Student: The target is a putative ribosomal protein L38e from Parabasalia, with this sequence: MPKQVTTPKEFLALAARSDAKWVKVKKASDDNTKFKLRTTKYLYTLSVKPKFVELVQNSIPESLEVIVLDKKAE

The starting design is a minibinder of 94 residues: SDEAEDEAAAEEVAGAYAAKGGSPAVARAPMRQVARMVRSEFPSSREAREALNEIKPKVLELIKKVDVNNPDDVLRFLGDVDGTAVDVIMRRAQ

Computed backbone of the complex, before any changes:
Amino acid sequence: MPKQVTTPKEFLALAARSDAKWVKVKKASDDNTKFKLRTTKYLYTLSVKPKFVELVQNSIPESLEVIVLDKKAE
Amino acid sequence: SDEAEDEAAAEEVAGAYAAKGGSPAVARAPMRQVARMVRSEFPSSREAREALNEIKPKVLELIKKVDVNNPDDVLRFLGDVDGTAVDVIMRRAQ
Repeated sequence: MPKQVTTPKEFLALAARSDAKWVKVKKASDDNTKFKLRTTKYLYTLSVKPKFVELVQNSIPESLEVIVLDKKAE
Repeated sequence: SDEAEDEAAAEEVAGAYAAKGGSPAVARAPMRQVARMVRSEFPSSREAREALNEIKPKVLELIKKVDVNNPDDVLRFLGDVDGTAVDVIMRRAQ
């Protein structure tokens, strides 16, 4: 059952837990990118504006696998 | 200087963490990283200082709540520090 997370603080705190499995990053639209965090119990979702995606992504623990699903043109 | 201010904040946070019996490096390192994140997003010294002045007391509050002897709680604390910084940066950069 997915759970919506409203702040980066809450999301990153969950990502730091020992039961965090992976993070998937998907561009949902031109103005919304979603970070999905899988733990043993829940799939947590944080919606982030594109200009902050790098900031949030760089704050995810290095030990956690990050899978980028929807790369936009570079 | 900005570097001296940032180092003083990192040492204050490290000292508070050590006062609870934790290793000061555990709190010092993320606070230094927070300063780098803030200075990267706010090149203006005044804007960066304002953001760090908001973040530091929030980190000190997190330190009051952490159980330094519980590894899961320490991991949550580290995530809370990063999340606090990102939250403040995003709000101020709007």

What does the site on the target look like?

Tutor: It is mostly helical. One stretch supplies Pro8, Lys9, Leu12, Ala13 and Ala16, flanked by the loop residues Thr7 and Ser18. Another supplies Lys51, Phe52, Leu55, Val56, Asn58 and Ser59. Every structure and outcome here comes from a prediction model, with no binding measured.

Student: The first round puts leucine in place of Asp80, in the binder's fourth helix. What happens?

Tutor: Predicted affinity increases greatly. The model cannot place the starting design with confidence, but now Leu80 rests against the target's Lys9 and Ala13. Leucine probably suits the alanine methyl group and the hydrocarbon stem of the lysine better than a short, charged aspartate does. The change is carried forward.

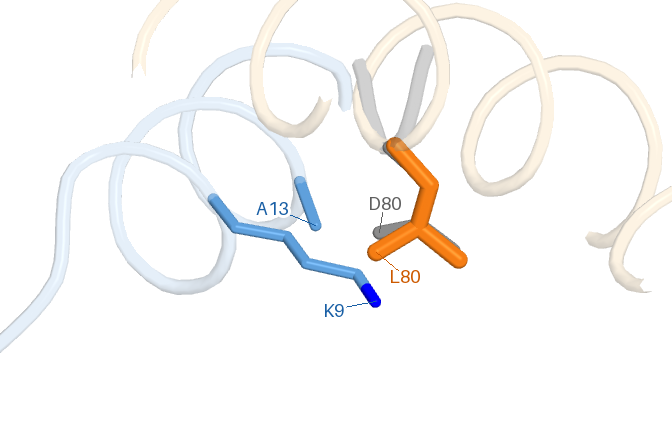
Leucine in place of Asp80, with the old side chain gray, the new one orange and the target's Lys9 and Ala13 blue. Here and below, any dashes link polar atoms that lie close in one sampled model; the text follows the consensus of the predictions, so the two can differ.

Student: Building on that, what about glutamate in place of Thr84, in the same helix?

Tutor: That makes a far poorer predicted binder. Threonine only grazes the target's Lys9, whereas glutamate lies against it and forms a salt bridge. Those contacts look favorable and do not explain the loss, so a new charge pair is no guarantee of progress. Thr84 stays.

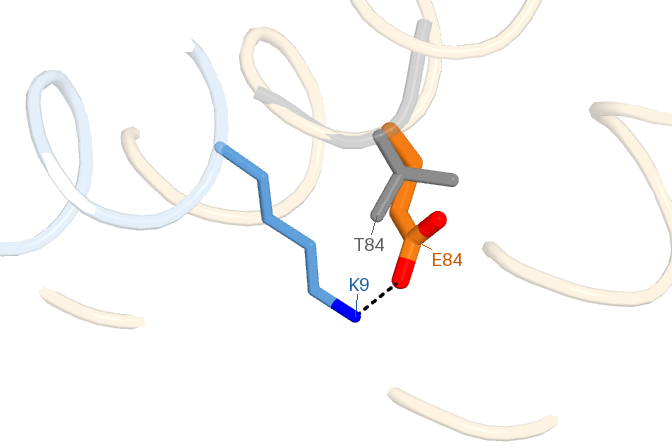
Glutamate in place of Thr84, beside the target's Lys9.

Student: And leucine in place of Val86, also in the fourth helix?

Tutor: The modelled interface deteriorates sharply. Valine nestles against the target's Pro8, Leu12 and Leu55. Leucine keeps Pro8 and Leu55 but trades Leu12 for Val56, and the binder's Met37 and Ile89 both lose contact with Leu55. The larger side chain seems to disturb the fit of its neighbors, and valine is retained.

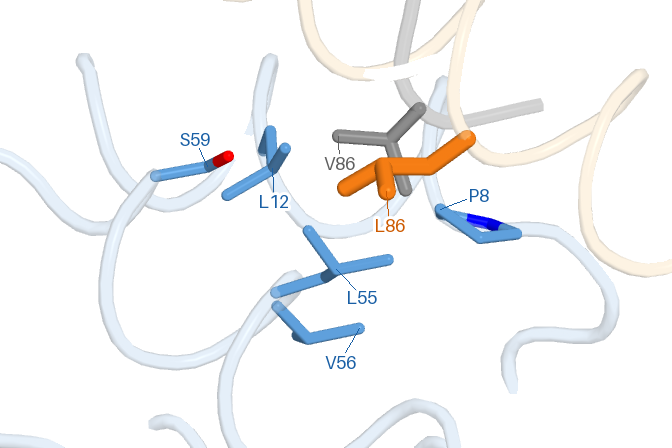
Leucine in place of Val86, with the target's Pro8, Leu12, Leu55, Val56 and Ser59.

Student: How does leucine in place of Asp82, a turn earlier, fare?

Tutor: By the model, the design is more likely to bind. Aspartate only brushes the target's Leu12 and Ser59, while leucine settles against Ser59. The gain may come from closer packing, or from removing a carboxylate that is costly to shield from water. The best design so far now carries Leu80 and Leu82.

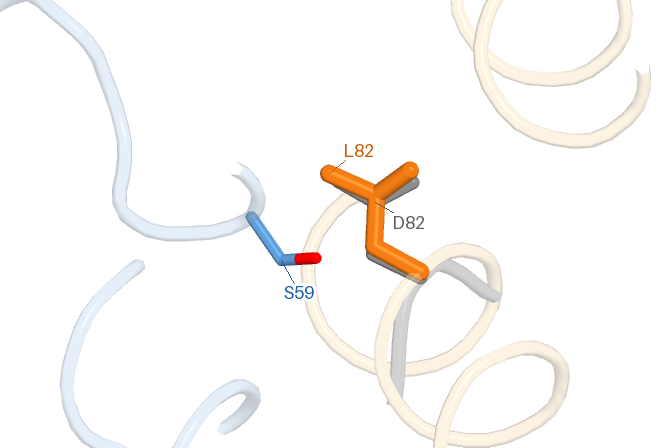
Leucine in place of Asp82, next to the target's Ser59.

Student: What does proline in place of Thr84 do?

Tutor: Predicted affinity decreases steeply. Where threonine lightly touches the target's Lys9, the proline variant has no reliable placement at all. Proline lacks the backbone amide hydrogen that a helix uses for hydrogen bonding, so it may distort the fourth helix. The change is dropped.

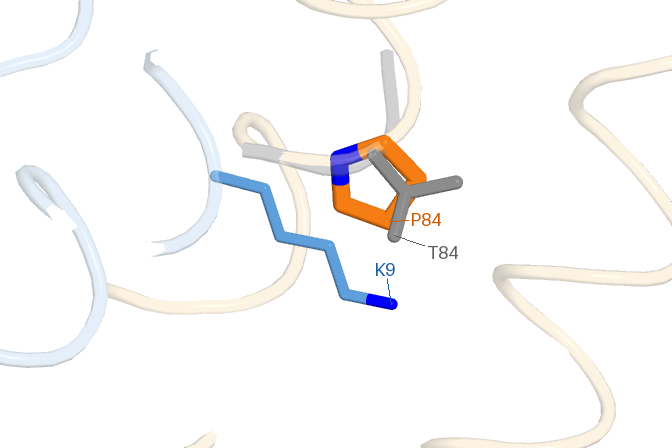
Proline in place of Thr84, with the target's Lys9.

Student: Next is glutamine in place of Leu75, earlier in that helix.

Tutor: It is a poorer predicted binder than the best design so far. Leucine skims the target's Ala16 and Ser18, and glutamine keeps only the faint contact with Ala16. A nonpolar side chain may suit this edge better or support the binder's own fold, though such light contacts settle little. Leu75 remains.

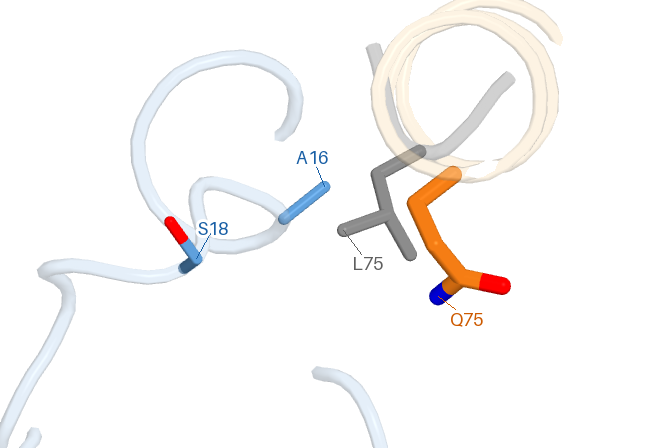
Glutamine in place of Leu75, near the target's Ala16 and Ser18.

Student: What about alanine in place of Gly15, in the binder's first helix?

Tutor: Predicted affinity is essentially unchanged. Neither residue has a consistent contact with the target. Alanine generally favors a helix more than glycine does, but no benefit shows here, and glycine is kept.

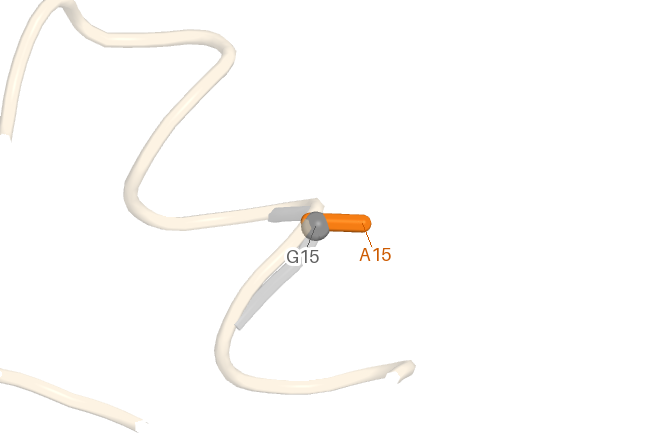
Alanine in place of Gly15, with no target residue close enough to draw.

Student: And glutamate in place of Ser23, in a binder loop?

Tutor: The design is about as likely to bind as before, by the model. Neither serine nor glutamate steadily engages the target, so the added charge presumably has no partner there. The change is not carried forward.

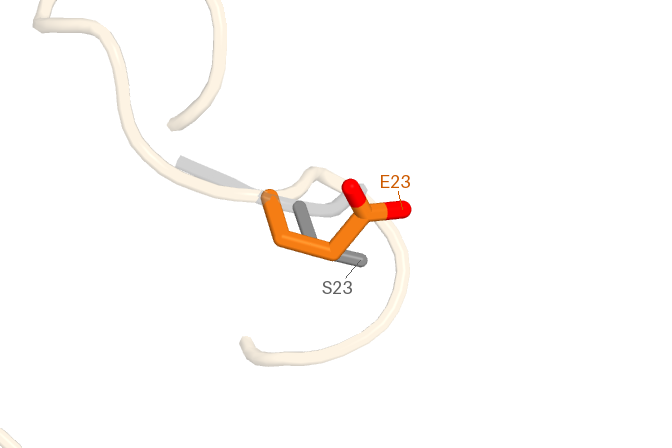
Glutamate in place of Ser23, with no target residue near enough to show.

Student: This round has tryptophan in place of Thr84, in the fourth helix. What is the result?

Tutor: The modelled interface deteriorates badly, so threonine stays. Tryptophan makes fuller contact with the target's Lys9 than threonine does, yet as with glutamate, more contact accompanies a worse result. Taken with proline, this suggests that the position prefers a small residue that leaves the helix intact, although the contacts do not show why.

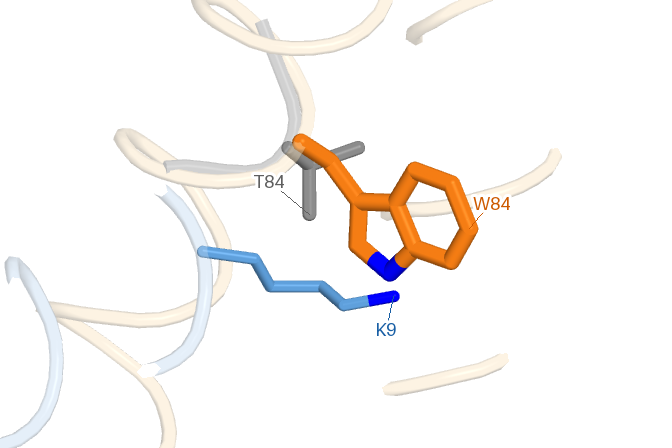
Tryptophan in place of Thr84, alongside the target's Lys9.

Student: What happens with lysine in place of Leu82?

Tutor: Predicted affinity holds about level. Lysine lies against the target's Ser59 as leucine does, while at the target's Leu55 the binder's Glu41 gains a contact and Met37 loses one. Lysine's hydrocarbon stem may stand in for leucine, which implies that the earlier gain over aspartate does not require a wholly nonpolar residue. Leu82 is retained.

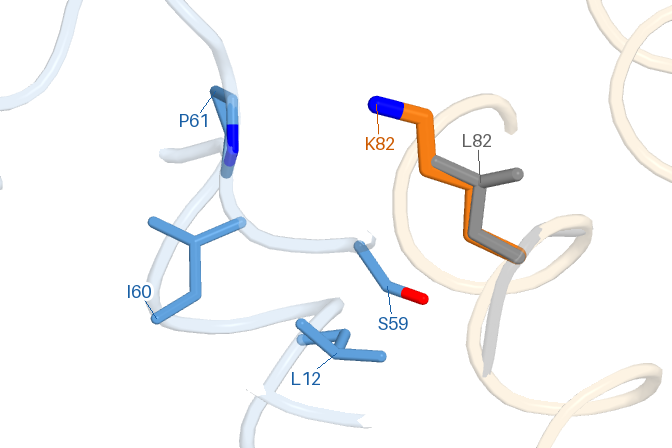
Lysine in place of Leu82, with the target's Leu12, Ser59, Ile60 and Pro61.

Student: And lysine in place of Val86, a turn along?

Tutor: By the model, that design is far less likely to bind. Valine sits among the target's Pro8, Leu12 and Leu55, but with lysine no dependable arrangement of the complex emerges. A long, charged side chain is probably hard to bury in this nonpolar patch, where even leucine seems too large. Val86 stays.

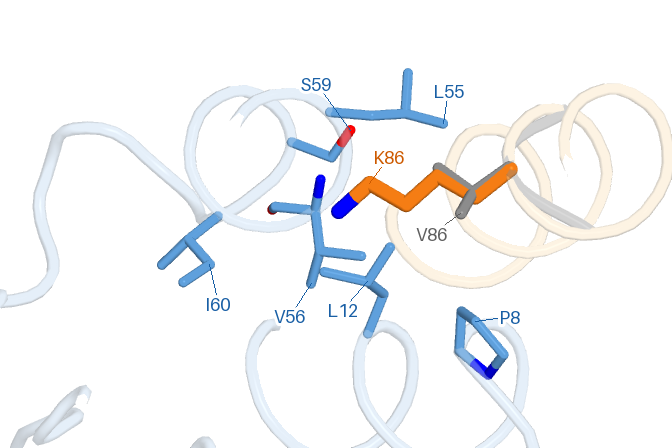
Lysine in place of Val86, laid onto the earlier design's pose, with the target's Pro8, Leu12, Leu55 and Val56 among the residues drawn.

Student: How about tryptophan in place of Ile89, toward the end of the fourth helix?

Tutor: There is a large decrease in predicted affinity. Isoleucine leans on the target's Leu55, whereas the tryptophan variant cannot be placed with any certainty. The broad indole ring may not fit the space that isoleucine occupies, so the change is set aside.

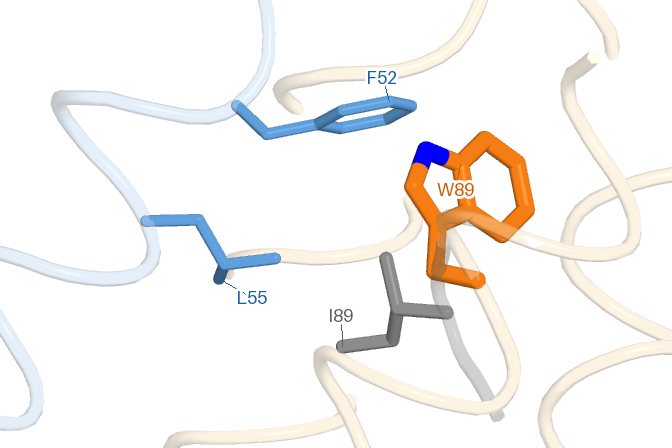
Tryptophan in place of Ile89, with the target's Phe52 and Leu55.

Student: What comes of phenylalanine in place of Leu80?

Tutor: A much poorer predicted binder. Phenylalanine meets the same target residues as leucine, Lys9 and Ala13, so the contacts alone do not account for it. Since leucine outdoes both aspartate and phenylalanine, shape probably matters here along with nonpolar character. Leu80 is kept.

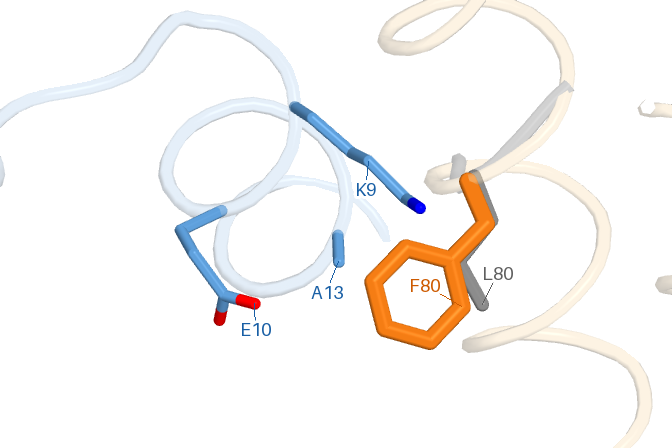
Phenylalanine in place of Leu80, by the target's Lys9, Glu10 and Ala13.

Student: In the binder's second helix, what does tyrosine in place of Glu41 do?

Tutor: The modelled interface is about as good as before. Glutamate just reaches the target's Leu55, while tyrosine rests against its Phe52. Meanwhile, the binder's Met37 loses the target's Leu55, and the binder's Leu82 loses Ser59. The new aromatic contact and these losses may cancel out. Glu41 remains.

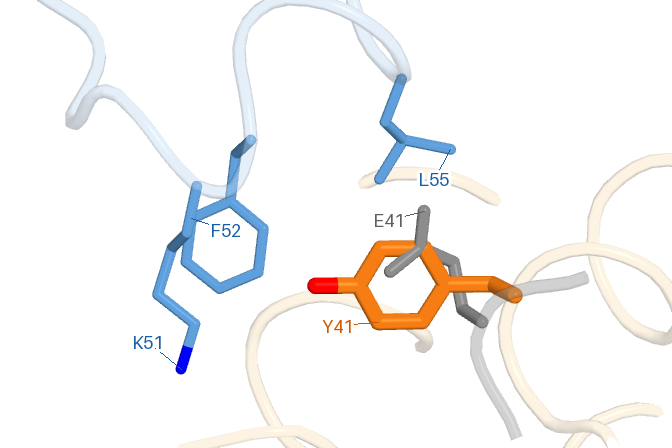
Tyrosine in place of Glu41, with the target's Lys51, Phe52 and Leu55.

Student: And tyrosine in place of Leu82, in the fourth helix?

Tutor: Predicted affinity decreases greatly. Leucine's contact with the target's Ser59 gives way to a glancing touch on Leu12. Leucine and lysine both offer aliphatic chains that can adjust to the surface, and a rigid ring apparently cannot do the same. The change is discarded.

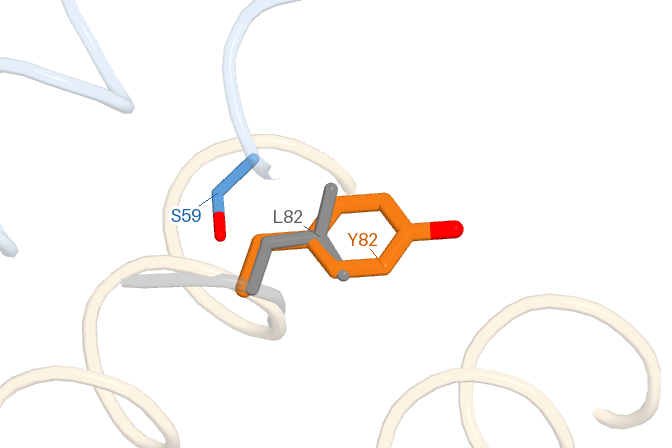
Tyrosine in place of Leu82, with the target's Ser59.

Student: What about isoleucine in place of Gly79, in that same helix?

Tutor: The design becomes much less likely to bind, by the model. Glycine lies just within reach of the target's Leu12, Ala13 and Ala16. Isoleucine presses against Leu12, Ala16 and Pro61, but the binder's Val86 loses its contact with Leu12. Glycine probably lets the helix approach closely, and a branched side chain may prop it away. Gly79 stays.

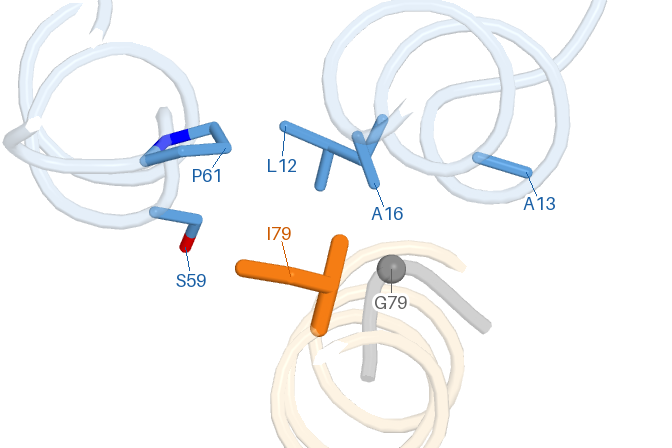
Isoleucine in place of Gly79, with the target's Leu12, Ala13, Ala16, Ser59 and Pro61.

Student: Which design is best overall?

Tutor: The one with leucine in place of both Asp80 and Asp82. It is a far better predicted binder than the start, and its interface is modelled with confidence. Its sequence is: SDEAEDEAAAEEVAGAYAAKGGSPAVARAPMRQVARMVRSEFPSSREAREALNEIKPKVLELIKKVDVNNPDDVLRFLGLVLGTAVDVIMRRAQ

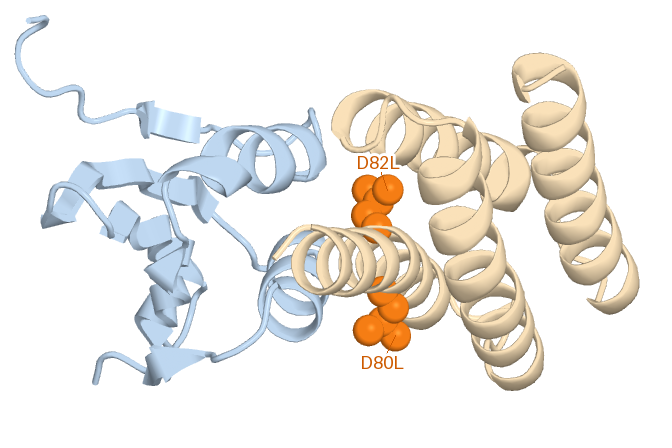
The whole final complex, with the target pale blue, the binder pale orange and the side chains that differ from the start as orange spheres.

Student: So what does this target want from a binder?

Tutor: The predictions favor a closely fitted, largely nonpolar interface carried by the binder's fourth helix. Leu80 covers the target's Lys9 and Ala13, Leu82 meets its Ser59, Val86 fits among its Pro8, Leu12 and Leu55, and Ile89 also rests on Leu55.

Other binder residues contribute contacts, though no round tests them. Asp87 lies against the target's Lys9 and hydrogen bonds to its backbone, Met90 meets the target's Pro8 and Phe52, and Ala93 also touches Phe52. From the second helix, Met37 reaches the target's Leu55, and Gln33 hydrogen bonds to the backbone of its Asn58.

Among the binder side chains tried, the model prefers leucine at 75 and 80, leucine or lysine at 82, glycine at 79, threonine at 84, valine at 86 and isoleucine at 89. It disfavors aspartate at 80 or 82, aromatic rings at 80, 82, 84 or 89, glutamate or proline at 84, and extra bulk at 79 or 86. Along this helix, the predictions favor side chains sized to the available space, even when larger ones add contacts.